Designing an antibody Fv against a histidine triad nucleotide-binding protein

This site on a histidine triad nucleotide-binding protein from a candidate-phylum bacterium posed a mixed chemical problem: hydrophobic side chains lay among acids and lysines, spread over strands, loops and a helix. A binder had to cover the greasy parts without burying charges unpaired.

Target sequence: MASIFTKIISREIPAEIVYETDNLIAIKDINPKAKTHILIIPKKEIETINDLETEDREVLADLFFAAKKIASDLGISEGYKLQFNVGEKGGQEVFHIHLHLLSNI

Starting Fv: VH: EVQLVQSGAEVKKPGESLKISCKGSGYTFTNYAIGWVRQMPGKGLEWMGIIFPALDLIRYSPSFQGQVTISADKSITTAYLQWSSLKASDTAMYYCARRSVRKDRALDHWGQGTLVTVSS VL: DIVMTQTPLSSPVTLGQPASISCRSSQSLVDDEGDTYLYWLQQRPGQPPRLLIYEVSNRASGVPDRFSGSGAGTDFTLKISRVEAEDVGVYYCMQTLNVYITFGGGTKVEIK

Co-folded model of the target and the binder:
């Protein structure tokens, strides 16, 4: 079953896209927990951080460098939080890994 | 066809308010930012600020912070530039331009401009 | 802010002759991935600006091949190999490295 994020990547489901490359997409969270709340999502479908393999090192690097670029593009470089929720007990609701970028600036 | 269509020319007196518009069409409005550029008579281009409609996030150039208000209405795909009290020094041509939120960050489409004349 | 310095201020040229415009930035315009955020705009008399060159050297759609961009780091050049009457106008360099976009002061190209 394709995740909701895979459906957003394919444009099957609409989302407010704020950044995109060949390998990732960044969208506005529909239930924001800060003034700016963005989900940075790899196009490769990986369910949780625990499912990462050695070959996925560049996927993670791309997510964090995208966060840095998005923060610069939005003028929030002076302060933001980056987080993953890992597993249901860690608050993960969509089982397609995604990096939260949050800022009140 | 991507278009940015601006509201018409304005002739105002000092102290009056003004709101000018930039309507985008032919593209997904929330996937681009809209920037505003001032060009005073016979002068170059000055960046005023930008709005990211998807985020309702606004960033002003330091020179324009507190001088103008930038806003957008996603439902009618329109960005706005507003003054609460115009000055003669606000006489200029004002352009909107869309900026890709993708990697290239280009200002790839520009509005036709709105001439604002403020004279006593 | 990133300061963009353009020279010359005015470039009168004979039809069919080349023109060259210089732009220098106060800091590197290269991001972590090696992309360079330097652009050239053309503003013909009475018209809005239009994108001419993006990312240093790439011509925007519909831009003739007599226009070329080059440079690296902080020093950039726009060249017109053979100036035509329609090339009269003001040319601006522009950077978009971050949310605070800045422009060069402009170079007026005119026929002498």
């Amino acid at each position: 079953m394709a995740s909701i994020f895979t459906k957003i990547i394919s444009r099957e489901i609409p989302a407010e896209i704020v950044y995109e490359t060949d390998n990732l997409i960044a969208i506005k969270d529909i239930n924001p927990k800060a003034k700016t709340h963005i989900l940075i999502i790899p196009k490769k479908e990986i369910e949780t951080i625990n499912d990462l393999e050695t070959e996925d090192r560049e996927v993670l690097a791309d997510l964090f460098f995208a966060a840095k670029k998005i923060a610069s593009d939005l003028g929030i470089s002076e302060g933001y939080k980056l987080q993953f929720n890992v597993g249901e007990k860690g608050g993960q609701e969509v089982f397609h890994i995604h990096l939260h970028l949050l800022s009140n600036i | 066809e991507v278009q940015l269509v601006q509201s018409g020319a304005e002739v105002k007196k000092p102290g009056e308010s003004l709101k000018i518009s930039c309507k985008g069409s032919g593209y997904t409005f929330t996937n681009y930012a809209i920037g505003w550029v001032r060009q005073m008579p016979g002068k170059g281009l000055e960046w005023m600020g930008i709005i990211f409609p998807a985020l309702d996030l606004i960033r002003y150039s330091p020179s324009f912070q507190g001088q103008v208000t930038i806003s957008a209405d996603k439902s009618i795909t329109t960005a706005y530039l507003q003054w609460s009290s115009l000055k003669a020094s606000d006489t200029a041509m004002y352009y909107c331009a869309r900026r890709s939120v993708r990697k290239d960050r280009a200002l790839d489409h520009w509005g036709q401009g709105t001439l604002v004349t403020v004279s006593s | 802010d990133i300061v963009m310095t353009q020279t010359p201020l005015s470039s009168p040229v004979t039809l069919g002759q080349p023109a060259s415009i210089s732009c220098r930035s106060s800091q590197s315009l290269v991001d972590d991935e090696g992309d360079t955020y330097l652009y050239w705009l053309q503003q013909r008399p009475g018209q809005p600006p239009r994108l001419l060159i993006y990312e240093v050297s790439n011509r925007a759609s519909g831009v003739p091949d007599r226009f070329s961009g080059s440079g690296a780091g902080t020093d950039f050049t726009l060249k017109i190999s053979r100036v035509e009457a329609e090339d009269v106008g003001v040319y601006y360099c522009m950077q978009t490295l971050n949310v605070y976009i800045t422009f060069g002061g402009g170079t007026k190209v005119e026929i002498k």

H: and L: mark the binder's heavy and light chains, and unprefixed residues belong to the target. Numbering runs sequentially along each chain. All structures and binding effects here were computed, and would need experiments to confirm them.

So here's the deal with the H:R99Y/H:S100T variant: it was predicted to bind far worse than the starting design. In CDR-H3, H:R99 had formed a salt bridge with D73, while H:S100 had no stable contact. Losing that charge pair was a plausible cause, but the variant could not be placed reliably on the target.

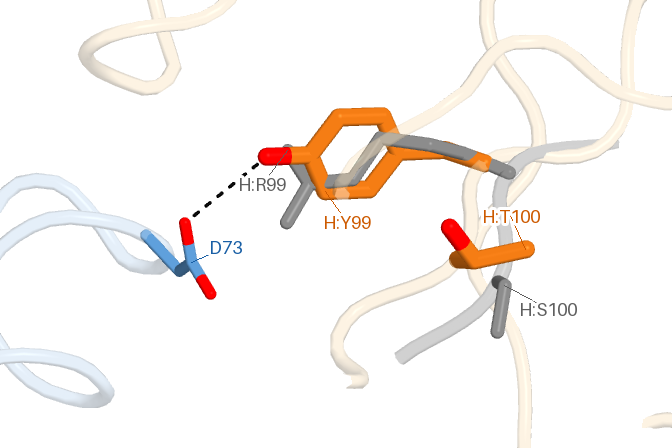
H:R99Y/H:S100T beside D73, with old side chains in gray, new ones in orange and target residues in blue. The close-ups each come from a single predicted structure, whose polar contacts are dashed; a bond that most other predictions lack is treated as absent in the text.

Carrying L:D32Y, the binder formed a weaker predicted interaction than the running best. This CDR-L1 position still lay against F65 but gave up its salt bridge to K68, suggesting that an aromatic ring could not make up for the charge.

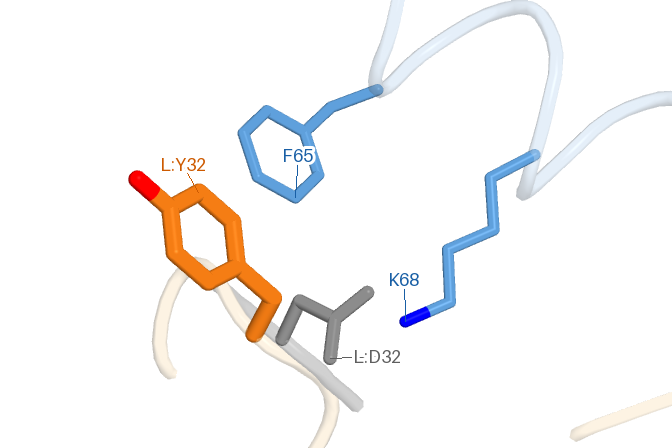
L:D32Y with F65 and K68.

The predicted effect of H:L55Y/L:D31E, judged against the running best, was a reduction in binding. The CDR-H2 tyrosine kept K28, I38 and L74 but traded V18 for T36. The CDR-L1 glutamate preserved the K69 salt bridge and added a hydrogen bond to S72. Elsewhere, H:A54 and H:K74 lost E16 and H:V101 lost V18, so the bulkier ring may have displaced its neighbors.

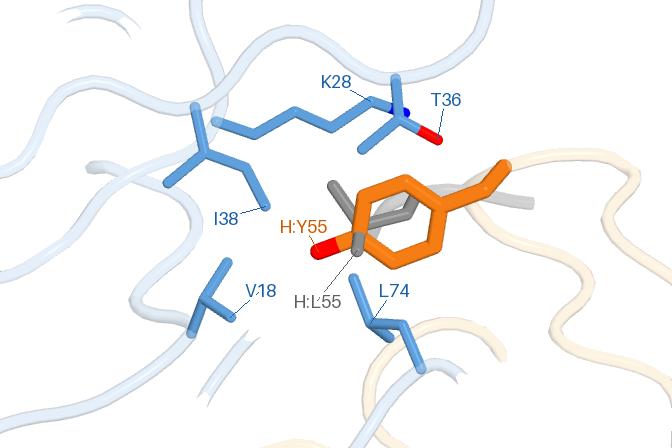
H:L55Y among V18, K28, T36, I38 and L74.

With the L:N98D variant, the story was about the same predicted binding. Either side chain in CDR-L3 only grazed S72, apparently giving the new charge little to do. H:R102 gained packing against E20, but the edit was not kept.

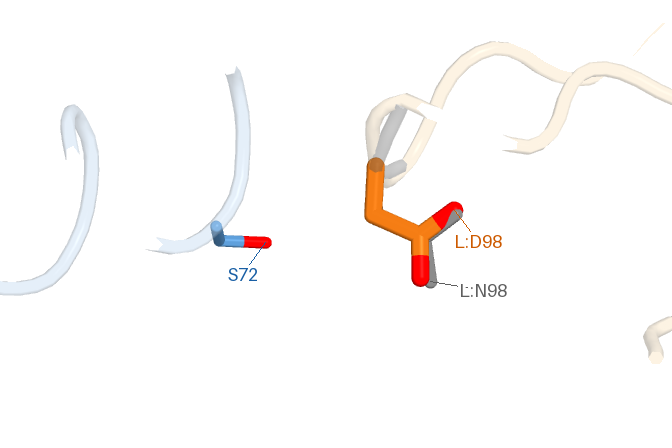
L:N98D near S72.

Carrying H:A54R/H:K103M, the binder had weaker modelled binding than the running best. The CDR-H2 arginine kept the E16 contact and hydrogen-bonded to the I17 backbone, while H:N31 lost its own bond there and H:K74 lost its E16 salt bridge. The arginine may simply have competed with existing partners. In CDR-H3, methionine dropped the lysine's faint contacts with Y19 and E20.

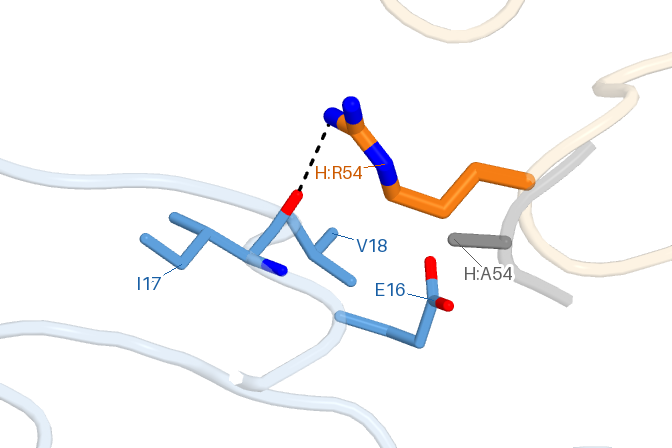
H:A54R with E16, I17 and V18.

The computed effect of H:N31Y/L:V99S was a reduction in binding. Tyrosine in CDR-H1 still rested on I17 but lacked the asparagine's hydrogen bond to its backbone. Serine in CDR-L3 made only glancing contacts where valine had sat against D73 and L74. Either loss could have been responsible.

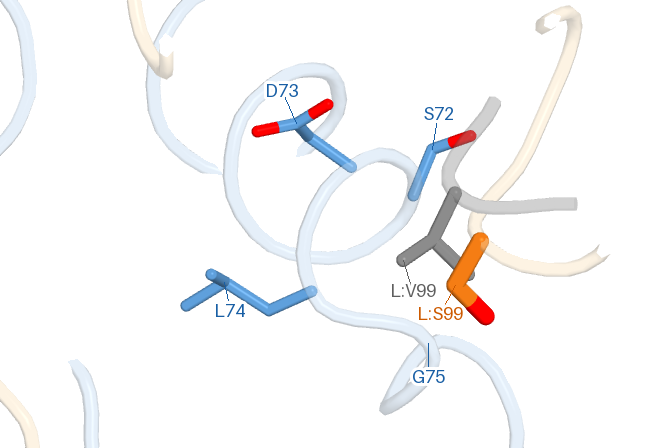
L:V99S with S72, D73, L74 and G75.

Here's the deal with H:F52W/H:K103R: it was predicted to bind better, and replaced the starting design as the running best. The broader CDR-H2 ring covered D73 as well as L74. Arginine settled against T21, despite the nearby positive K69, where lysine had only skimmed the target. H:V101 also gained I17, and H:R102 a salt bridge to D22. Fuller surface coverage probably helped, though this variant did not separate the edits.

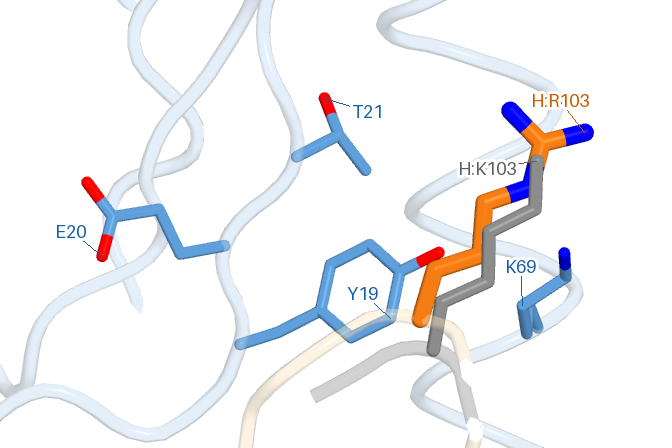
H:K103R with Y19, E20, T21 and K69.

Carrying H:N31M/L:V99H, the binder was expected to hold the target more weakly than the new running best. Methionine touched I17 but could not donate the hydrogen bond to its backbone. Histidine lay against L74 and G75, losing valine's D73 contact and main-chain bond to S72. H:V101 also lost its main-chain bond to E20, so poorer backbone pairing was a likely contributor.

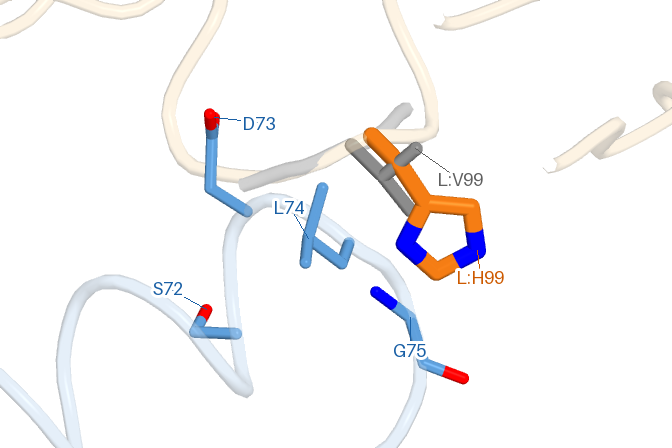
L:V99H with S72, D73, L74 and G75.

The effect of H:N31F/H:R102V on predicted binding was a large reduction. Phenylalanine kept the I17 contact without the hydrogen bond. In CDR-H3, H:R102 had formed salt bridges with E20 and D22, whereas valine scarcely reached E20. Leaving those acids without their partner probably compounded the damage.

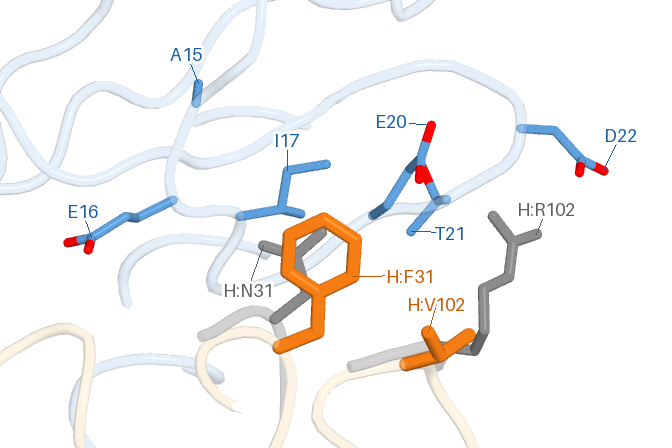
H:N31F/H:R102V with target residues including I17, E20 and D22.

As for the H:V101W variant, it bound worse in the prediction. This CDR-H3 valine had nestled against I17 and V18 while its backbone paired with that of E20. Tryptophan merely leaned on E20, suggesting it was too large to let the loop lie along the strand.

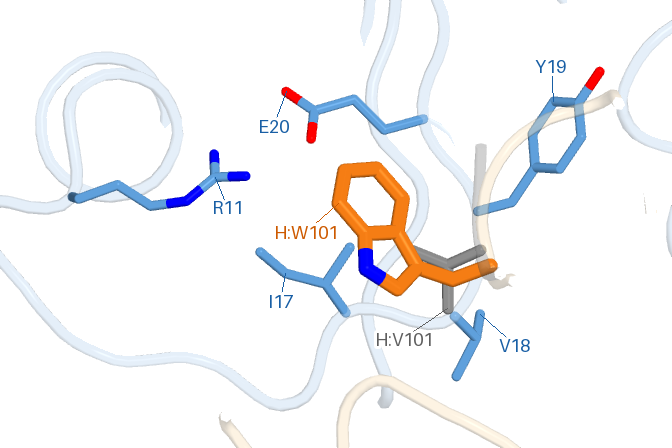
H:V101W with R11, I17, V18, Y19 and E20.

Carrying H:S100T, the binder formed a stronger predicted interaction than the running best, and the edit was kept. Neither serine nor threonine contacted the target consistently. Neighboring H:V101 gained Y19, while H:A54, H:R105 and L:D32 shed contacts, so the explanation was unclear; the branched side chain may have steadied CDR-H3. In hindsight, H:R99Y was the likelier problem in the first variant.

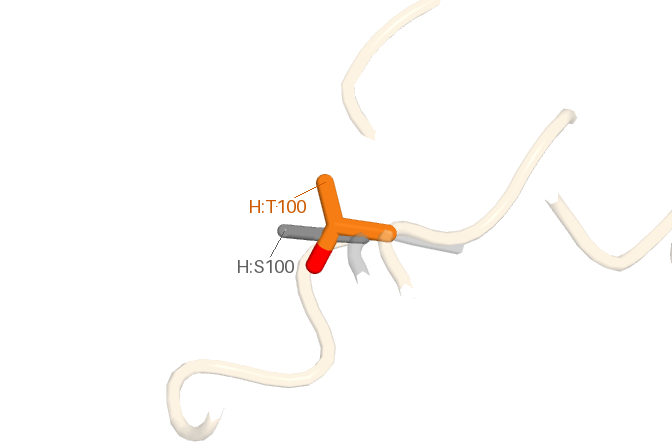
H:S100T, with no target residue close enough to draw.

Judged against the running best, the modelled effect of H:V101F/L:D32Y was a large drop in binding. Phenylalanine kept V18 and Y19 but lost I17 and the backbone bond to E20. The tyrosine contacted F65 and K69 and hydrogen-bonded to the F65 backbone, yet again sacrificed the K68 salt bridge. Both changes echoed earlier unfavorable single edits.

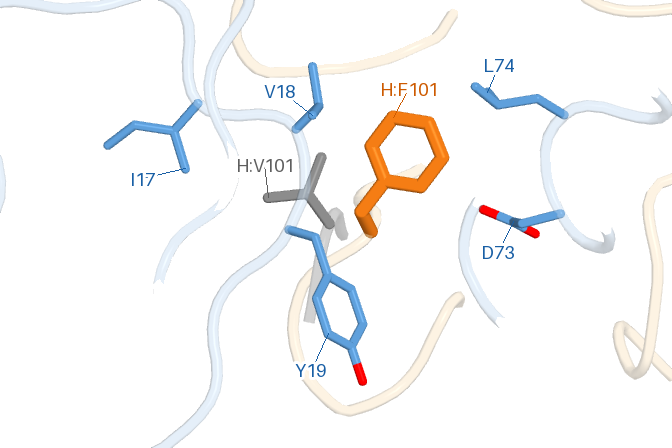
H:V101F with I17, V18, Y19, D73 and L74.

So here's the deal with H:N31G/H:W52P: its predicted binding was far worse. No dependable structure of the complex emerged, leaving the new contacts unknown. The edits removed the amide that bonded to I17 and the ring that covered D73 and L74, and glycine and proline could also have reshaped their loops.

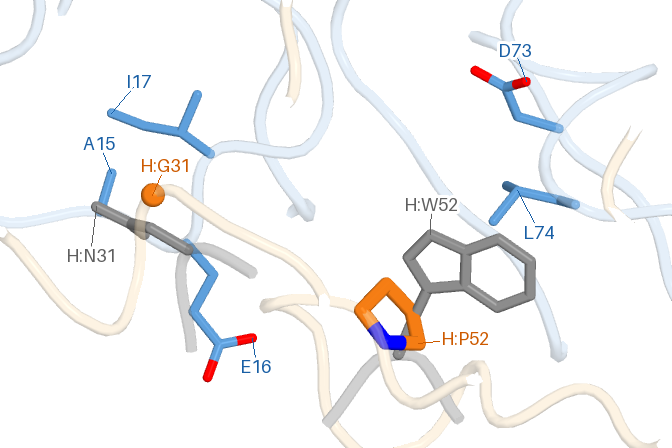
H:N31G/H:W52P with A15, E16, I17, D73 and L74.

Carrying H:N31V/H:V101M, the binder formed a far weaker computed interaction than the running best. Valine only brushed I17, with no hydrogen bond. Methionine kept V18 and reached L74 but let go of I17, Y19 and the E20 backbone. H:T30 lost E16 and H:R103 lost T21 too, as though the heavy chain had loosened along that whole stretch.

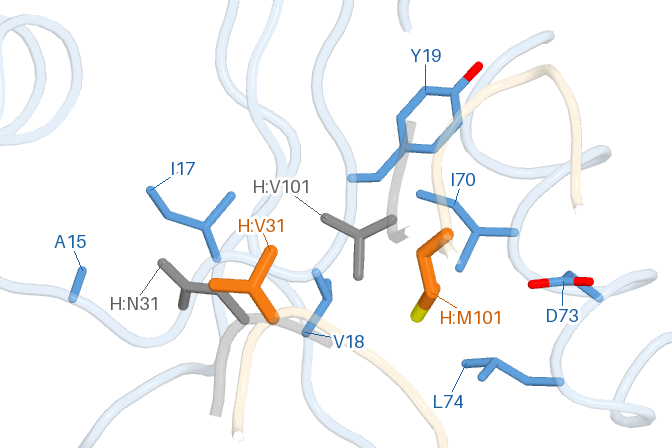
H:N31V/H:V101M with target residues including I17, V18, Y19 and L74.

The predicted effect of H:R103G was a large reduction in binding. Glycine lost the packing against T21, and H:V101 lost Y19. Any relief from repulsion by K69 was apparently outweighed by the missing contacts or by a floppier CDR-H3.

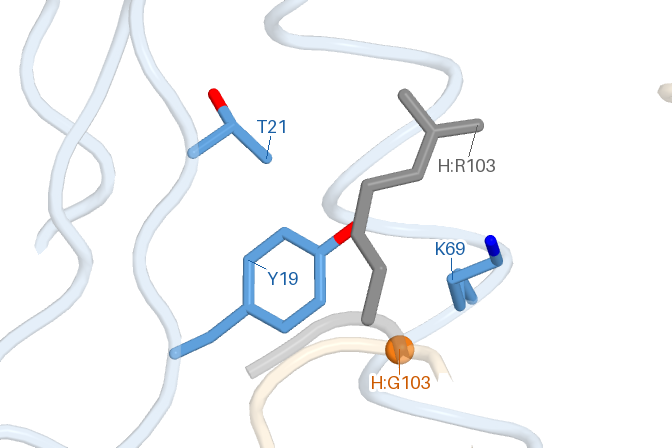
H:R103G with Y19, T21 and K69.

With the H:W52F variant, the upshot was far worse predicted binding. The restored phenylalanine touched L74 but no longer D73, while H:V101 lost Y19 and H:R103 lost T21. This reversion isolated the tryptophan's contribution, and suggested that it also helped position CDR-H3.

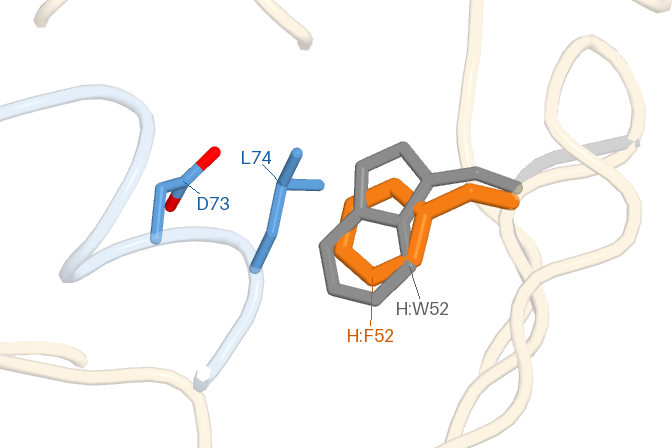
H:W52F with D73 and L74.

Carrying L:T96H/L:L97Y, the binder formed a far stronger predicted interaction than the running best, and both CDR-L3 edits were kept. Histidine just reached D73, where threonine had made no lasting contact, and tyrosine grazed S72 as leucine had. Framework residue H:K74 no longer sat near the like-charged K28. These small changes did not explain so large a gain, though better loop support was one possibility.

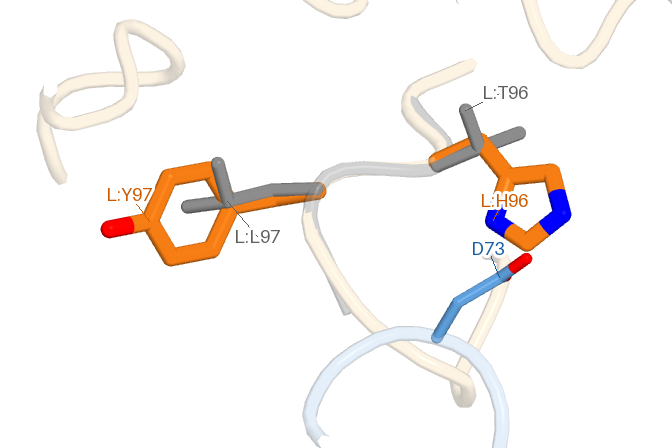
L:T96H/L:L97Y near D73.

The overall best design carried H:F52W/H:S100T/H:K103R/L:T96H/L:L97Y and was predicted to bind far better than the start, with a confidently modelled interface.

Final Fv: VH: EVQLVQSGAEVKKPGESLKISCKGSGYTFTNYAIGWVRQMPGKGLEWMGIIWPALDLIRYSPSFQGQVTISADKSITTAYLQWSSLKASDTAMYYCARRTVRRDRALDHWGQGTLVTVSS VL: DIVMTQTPLSSPVTLGQPASISCRSSQSLVDDEGDTYLYWLQQRPGQPPRLLIYEVSNRASGVPDRFSGSGAGTDFTLKISRVEAEDVGVYYCMQHYNVYITFGGGTKVEIK

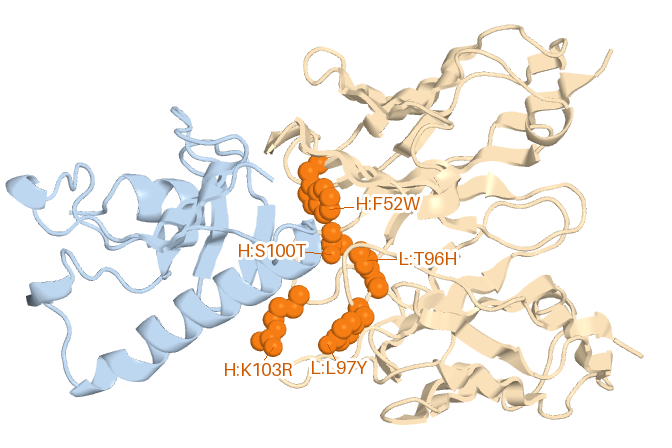
The whole final complex, with the target in pale blue, the binder in pale orange and side chains that differ from the start as orange spheres.

Along the target stretch from E16 to T21, the predictions favored close fit and hydrogen bonds to the backbone. That meant a compact valine at H:101, a long arginine at H:103, and probably asparagine at H:31 and arginine at H:102, although those two were only edited in pairs. Around L74, they favored the broad ring of H:W52, with H:L55 and H:L57 supplying aliphatic contacts.

At the helix, the favored design matched charges: H:R99 and H:R105 faced D73, L:D32 faced K68, and L:D31, L:E33 and L:D35 faced K69. Residues with little direct contact mattered as well, with the predictions preferring H:T100 and the L:H96/L:Y97 pair. They argued against extra bulk at H:101, shrinking H:52 or H:103, and trading a salt bridge or a backbone hydrogen bond for a larger hydrophobic side chain.